# Designing a nanobody against a Bacteroides HNH endonuclease

The target is an HNH endonuclease from Bacteroides.

Target sequence: MKVKNINGPENYYYPKGCKSWIEFWEKKKKPIQLVINCPACNTTIRQDKVEAAHVHKAEGKDNAEYIVPVCEHCSTRDSIYSVKDSLLLAVPE

Starting nanobody, numbered sequentially along the chain: QVQLQESGGGLVQAGGSLRLSCAASGSTDYIFSMGWYRQAPGKQREFVAISHRPYKGYAGSVKGRFTISRDNAKNTVYLQMNSLEPEDTAVYYCNVITREGRYWGQGTQVTVSA

The two are predicted to dock like this:
């Protein structure tokens, strides 16, 4: 899925019961464990350095916001990038 | 392209109130968020408040004193600023995030006198 970062101040709001957006992603996805390679750039990531990027789909008419775990660099990039669809989590409305 | 028009700035005494408005116009894509940043002379621009439905967020220094609200029908965001302090003196910038990217207003001056 091609996505683009929204690049808002996401650290000033997050879902109730979570300390971060990455915690929210983990609770909802219940992953096999580790995002050890960035799904956007394939760089190896330490587990404590995984960021939840807030993205929208770059193509089509879907205006939904998603989060995806990526490396710090990719969480702030201003370009369109590709990630596996199964890693996207819709942000609650 | 999105154009932003801020209004509501001015000079006010400490303890007073102001209400800022920012209207987005032009060829608007879907708007993810509308918010406010500020920049005092010699300082970096800092976050103040964001409306990102259903979420609202505030910088710690303004929480409890400032209230953000948004009228989606008018593509307008408001910042109600109460209990103003001299430290709130800054140029306040509207910020809008769409599918196309981030847009900034020209800024409106807020001056809080002792």
């Amino acid at each position: 899925m091609k996505v683009k970062n929204i690049n808002g101040p996401e650290n000033y709001y997050y879902p109730k019961g979570c300390k971060s957006w990455i915690e929210f992603w983990e609770k909802k996805k219940k992953p096999i464990q580790l995002v050890i390679n960035c799904p956007a750039c394939n760089t190896t990531i330490r587990q404590d350095k995984v960021e939840a990027a807030h993205v929208h789909k770059a193509e089509g008419k879907d205006n939904a916001e998603y989060i995806v775990p990526v490396c710090e660099h990719c969480s702030t990039r201003d370009s369109i990038y590709s990630v596996k669809d199964s890693l996207l989590l819709a942000v609650p409305e | 392209q999105v154009q932003l028009q801020e209004s509501g700035g001015g000079l006010v005494q400490a303890g007073g109130s102001l209400r800022l408005s920012c209207a987005a116009s032009g060829s608007t894509d879907y708007i993810f968020s509308m918010g406010w940043y500020r920049q005092a002379p010699g300082k970096q621009r800092e976050f103040v408040a964001i409306s990102h439905r259903p979420y609202k967020g505030y910088a710690g220094s303004v929480k409890g004193r400032f209230t953000i609200s948004r009228d989606n029908a008018k593509n307008t965001v408001y910042l109600q600023m109460n209990s103003l302090e001299p430290e709130d003196t800054a140029v306040y910038y509207c910020n809008v995030i769409t599918r196309e990217g981030r847009y900034w207003g020209q800024g409106t001056q807020v001056t809080v006198s002792a």

All structures and outcomes here come from computational prediction, not from an assay.

## Design 1: H52R

The predicted grip of the H52R variant on the target tightens. In the binder's CDR2, H52 lies against target Y13 and E65 and hydrogen-bonds to both. Arginine keeps the bond to Y13, forms salt bridges with E10 and E65, and reaches I6 and the backbone of N7. A long, positively charged side chain plausibly suits a site flanked by glutamates. This design becomes the incumbent, the basis for further swaps.

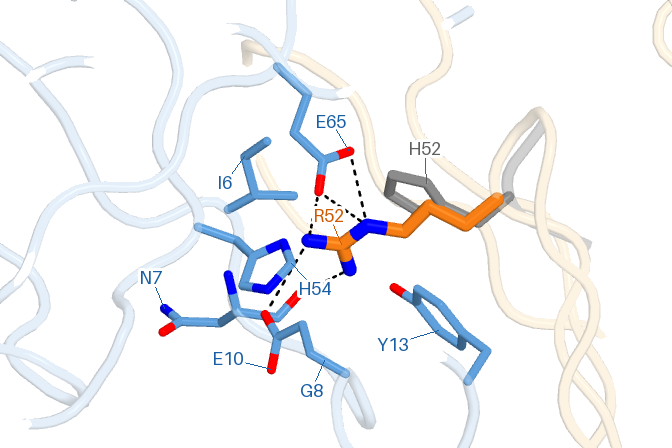
H52R among target I6, N7, E10, Y13 and E65, with the old side chain gray, the new one orange and target residues blue. In every panel, a dashed line is a polar contact in that particular model; some don't hold up in repeat predictions, and the text doesn't count them.

## Design 2: F32S and I97Y

F32S with I97Y is likely a far poorer binder than the incumbent. Binder F32, in CDR1, rests against target I6 and H56, while I97, in CDR3, also meets I6. The variant cannot be placed reliably, so its contacts are unknown. Serine may leave this nonpolar patch uncovered, tyrosine may crowd it, or both. Neither swap is kept.

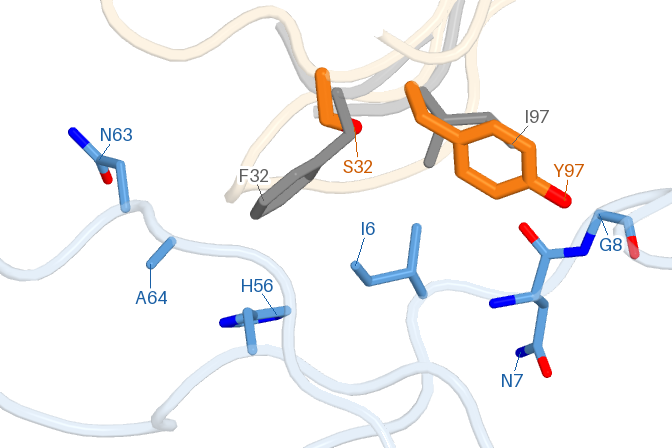
F32S and I97Y near target I6 and H56, with the variant overlaid on the earlier design's pose.

## Design 3: Y30H and Y58E

The Y30H, Y58E variant is predicted to be strongly affinity-lowering. In the incumbent, CDR1's Y30 leans on target N63 and CDR2's Y58 only grazes target Y12. No dependable binding arrangement emerges for the variant, and these modest contacts do not explain so large a loss. The incumbent stands.

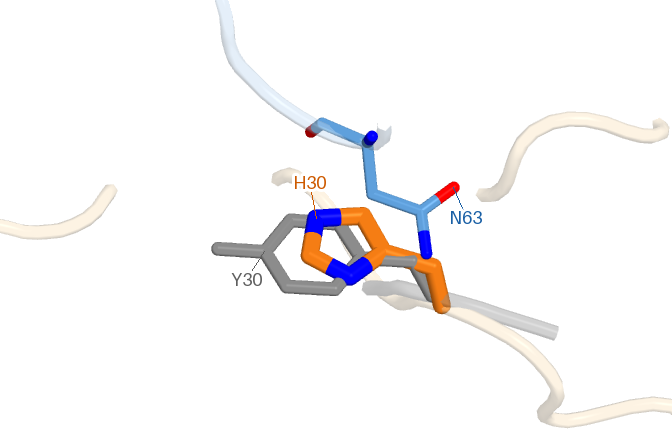
Y30H beside target N63.

## Design 4: D29S and A59I

With D29S and A59I, the modelled grip tightens. Binder D29, in CDR1, has no consistent partner, and serine just brushes target N63. CDR2 position 59 skims target Y12 as either alanine or isoleucine. Elsewhere, binder R99 gains a hydrogen bond to target H56.

Removing a negative charge may help near the target's acidic loop carrying E59 and D62, but the contacts offer little explanation, and neither swap is tested alone. Both enter the incumbent.

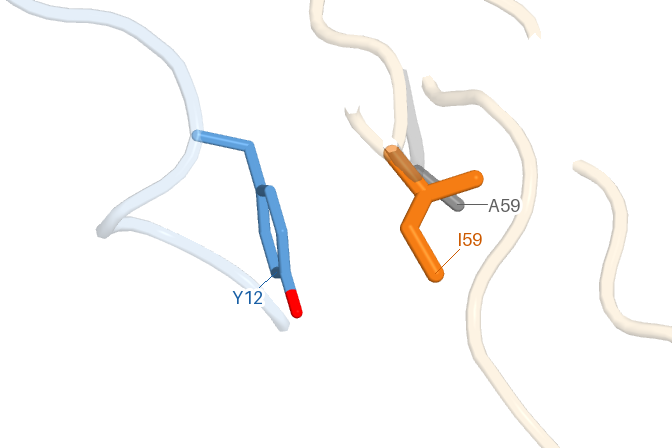
A59I beside target Y12.

## Design 5: R99I

R99I is likely a far poorer binder than the incumbent. From CDR3, R99 lies along target H56 and hydrogen-bonds to H56, N63 and the backbone of K57 and D62. Isoleucine still touches H56, but its hydrocarbon side chain cannot donate hydrogen bonds, and the network disappears. Binder R52 also loses its packing against target E10. This single swap suggests that arginine's polar reach matters greatly here, and R99 stays.

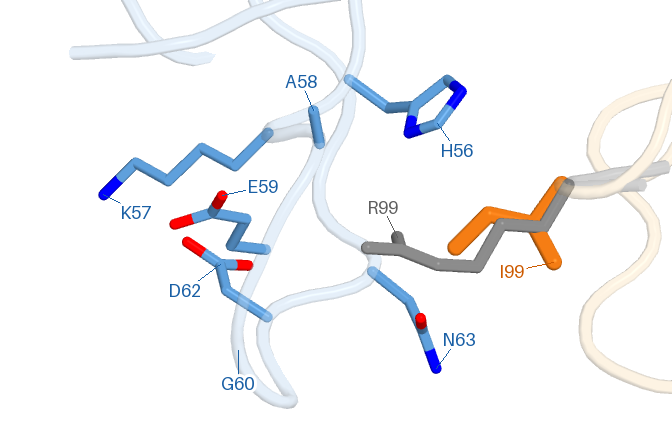
R99I near target H56, K57, D62 and N63.

## Design 6: Y55F and R99N

The Y55F, R99N variant is computed to lower affinity sharply. At CDR2 position 55, phenylalanine preserves tyrosine's contacts with target Y13, Y14, P15, W21 and V91. Asparagine at binder position 99 only grazes target H56 and makes none of arginine's hydrogen bonds. Although polar, it is probably too short. The parallel with R99I points to R99N as the main cause, though a cost from Y55F cannot be excluded. Both are dropped.

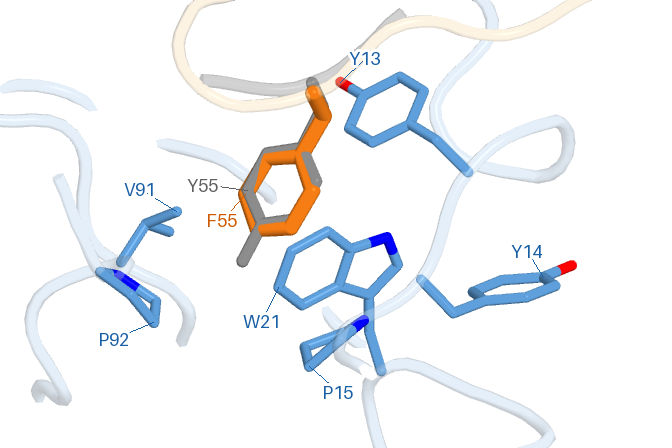
Y55F among target Y13, Y14, P15, W21 and V91.

## Design 7: F32L and I97L

The expected grip of the F32L, I97L variant loosens greatly. Both swaps preserve hydrophobic character where the binder covers target I6 and H56, yet the prediction settles on no trustworthy complex. Leucine lacks phenylalanine's flat ring and branches differently from isoleucine, so shape may matter at one or both positions. The incumbent is unchanged.

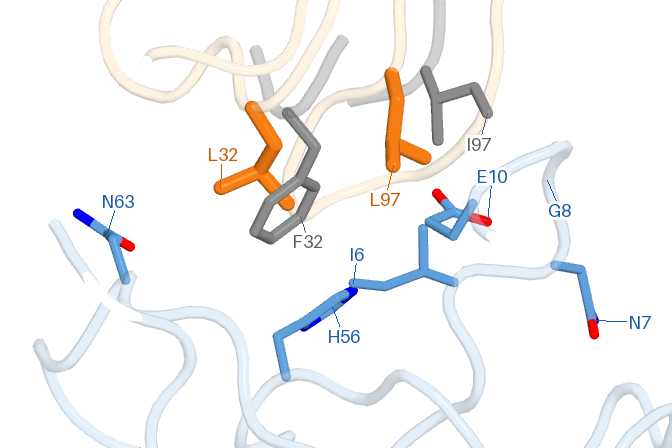
F32L and I97L near target I6 and H56.

## Design 8: R102K

R102K is likely on par with the incumbent. This CDR3 arginine makes only glancing contact with target N7, and lysine is similarly loose against I6, N7 and G8. The swap keeps the positive charge and disturbs little, which may explain the tolerance. With no gain, it is not adopted.

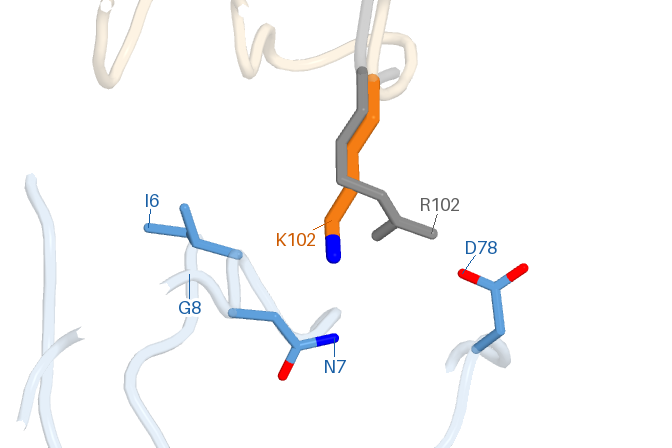
R102K near target I6, N7, G8 and D78.

## Design 9: F32L and Y55D

The F32L, Y55D variant is predicted to reduce affinity severely. It removes the binder ring that meets target I6 and H56, together with the ring nestled among target Y13, Y14, P15, W21 and V91. Its position on the target is uncertain. A short, charged aspartate seems ill suited to the latter, largely nonpolar surface, but F32L also appears in design 7 and could account for the loss. Neither swap goes forward.

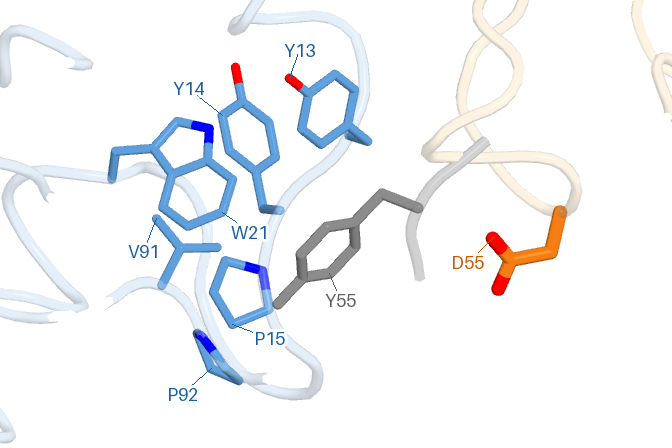
Y55D near target Y13, W21 and V91, with the variant superposed on the earlier design's pose.

## Design 10: R53G and G57A

R53G and G57A together tighten the computed grip. In CDR2, R53 only brushes target E93, and glycine makes no lasting contact. At binder position 57, alanine's added methyl group turns a marginal approach to target Y12 and Y13 into close packing, although binder R52 stops packing against Y13.

Filling a small gap beside the aromatic rings is a plausible benefit, but glycine at 53 could also let the loop settle differently. The pair shares the credit and joins the incumbent.

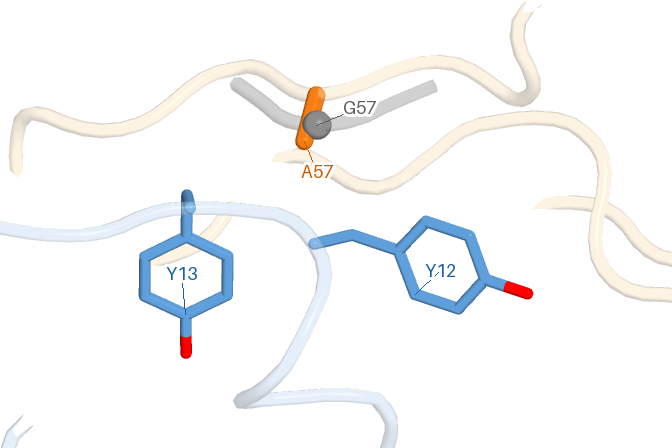
G57A beside target Y12 and Y13.

## Design 11: Y55E and Y58S

Y55E with Y58S is likely a much weaker binder than the incumbent. Glutamate loses the contacts that binder Y55 makes with target Y13, W21 and V91, and serine gives up Y58's light touch on target Y12. Nearby, binder I50 leaves target P9, and R52 loses its hydrogen bonds to target N7 and Y13. A new contact between binder F32 and target N63 does not compensate. Much of CDR2 appears to loosen, though the two swaps cannot be separated. Both are discarded.

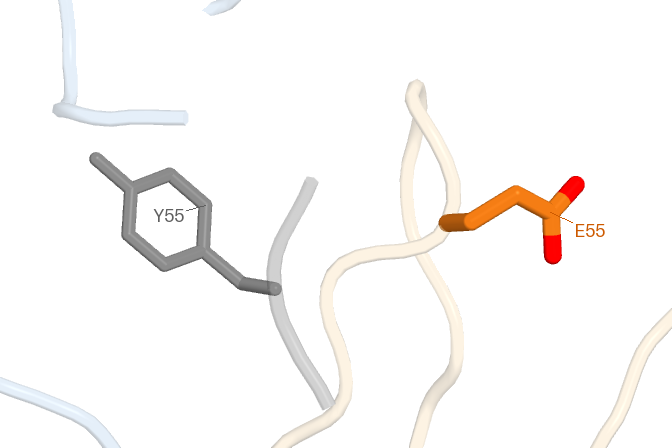
Y55E with the old binder overlaid on the new pose, where no target residue is near enough to draw.

## Design 12: P54K and I97V

The P54K, I97V variant is modelled as affinity-preserving. Lysine in CDR2 keeps proline's contact with target E93 and adds P92, but forms no salt bridge. Valine in CDR3 still meets target I6. Like isoleucine, it branches close to the backbone, which may preserve the fit. Both swaps appear tolerated, although opposing effects could cancel. The incumbent remains.

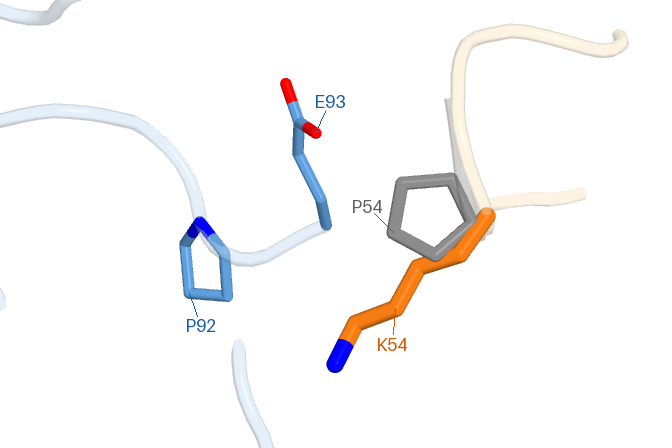
P54K beside target P92 and E93.

## Design 13: R102K on the updated incumbent

The predicted grip of this R102K variant neither tightens nor loosens. In the present incumbent, binder R102 forms a salt bridge with target D78. Lysine gives that up for faint contacts with I6, N7 and G8, and binder Y55 slips away from target V91. The similar outcome suggests that this bridge contributes little. Arginine is retained.

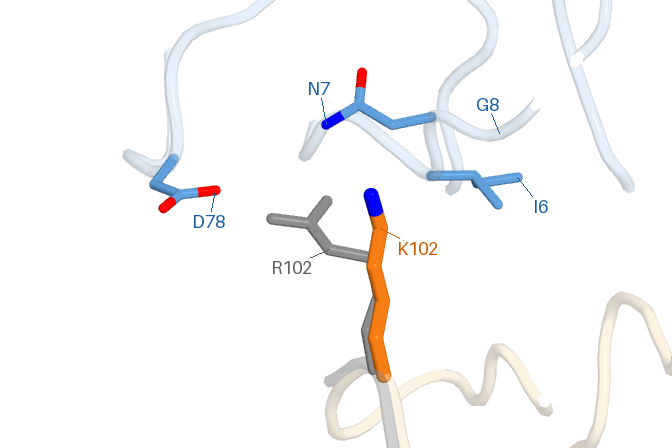
R102K with target I6, N7, G8 and D78.

## Design 14: P54S and Y55L

P54S with Y55L is likely to bind far less well than the incumbent. Serine stays against target E93 and adds a hydrogen bond to its backbone. Leucine, however, reaches only target Y13, losing W21 and V91, while binder A57 parts from target Y12. The smaller side chain probably covers too little of this surface, although removing proline may also alter the loop. Neither swap is carried forward.

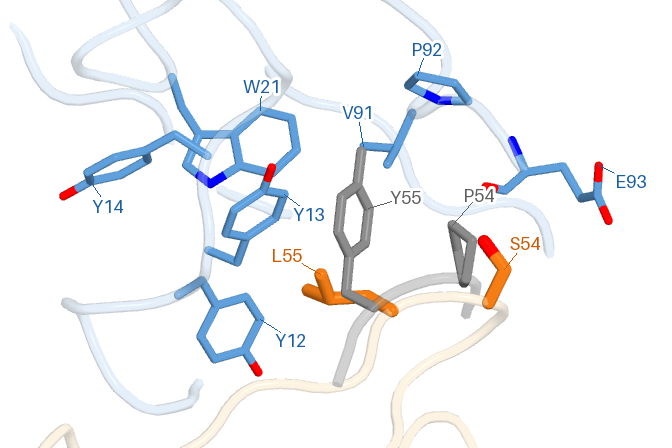
P54S and Y55L near target Y13, W21, V91 and E93.

## Design 15: F32Y and Y55L

The F32Y, Y55L variant is expected to be markedly affinity-lowering. Tyrosine at binder position 32 keeps target I6 and H56, adds N63 and E65, and hydrogen-bonds to the backbone of N63. Leucine at 55 touches target Y13 and W21 but misses V91. Binder R52 also loses its salt bridge with target E10.

Extra contacts in one place thus need not improve the whole. Y55L is a suspect because it recurs from design 14, but F32Y may disturb R52, which also meets E65. The incumbent holds.

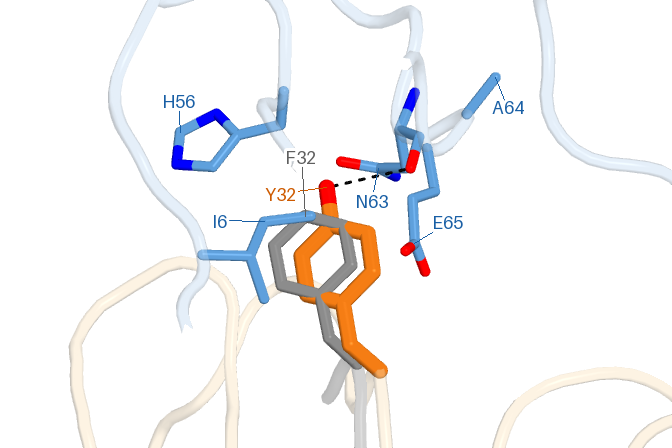
F32Y among target I6, H56, N63 and E65.

## Design 16: R52Q and R99H

With R52Q and R99H, the modelled grip loosens greatly. The incumbent's R52 pairs with target E10 and E65, while its R99 bonds to target K57, D62 and N63. The variant has no reliably predicted placement. Neutral glutamine cannot form salt bridges, and histidine is shorter than arginine and usually uncharged, so both polar networks are probably compromised. Both arginines stay.

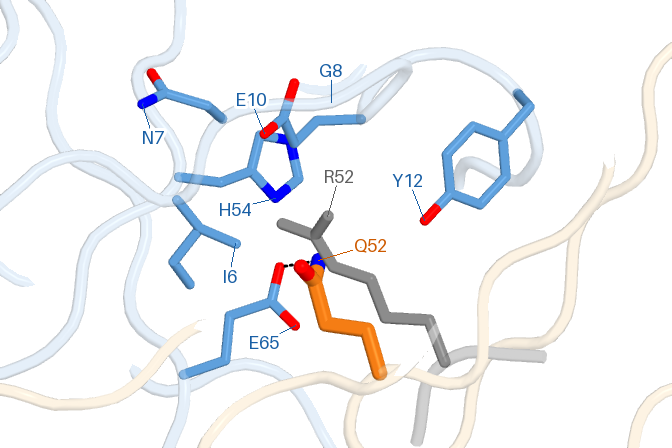
R52Q near target I6, N7, E10 and E65.

## The resulting nanobody

The best overall is design 10, which carries D29S, H52R, R53G, G57A and A59I. It is predicted to bind far better than the starting nanobody, with a confidently modelled interface.

Final sequence: QVQLQESGGGLVQAGGSLRLSCAASGSTSYIFSMGWYRQAPGKQREFVAISRGPYKAYIGSVKGRFTISRDNAKNTVYLQMNSLEPEDTAVYYCNVITREGRYWGQGTQVTVSA

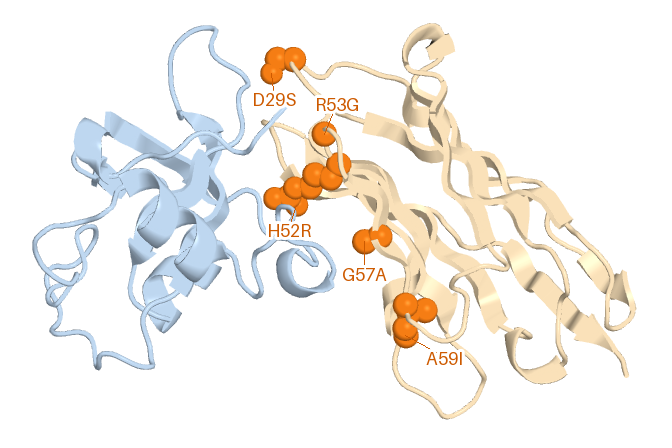
The whole final complex, with the target pale blue, the binder pale orange and side chains that differ from the start as orange spheres.

## What this target wants from a binder

The predictions favor arginine at binder positions 52 and 99, the two supported by single swaps. R52 links target E10 and E65, while R99 reaches H56, N63 and the backbone of K57 and D62.

They also favor aromatic rings at binder position 32, against target I6 and H56, and at 55, against Y13, W21 and V91. Phenylalanine and tyrosine, respectively, are the best-supported choices, though this evidence comes from paired swaps. Isoleucine or valine at 97 appears to suit target I6, and alanine at 57 fits beside Y12 and Y13. Binder F47 and I50 cover target P9 but are never varied. Positions 54 and 102 seem more permissive, with both accepting lysine.

The predictions argue against shorter, uncharged replacements for R52 or R99, acidic residues or leucine at 55, and serine or leucine at 32. They also caution against accepting a new hydrogen bond at the price of established packing or a central salt bridge.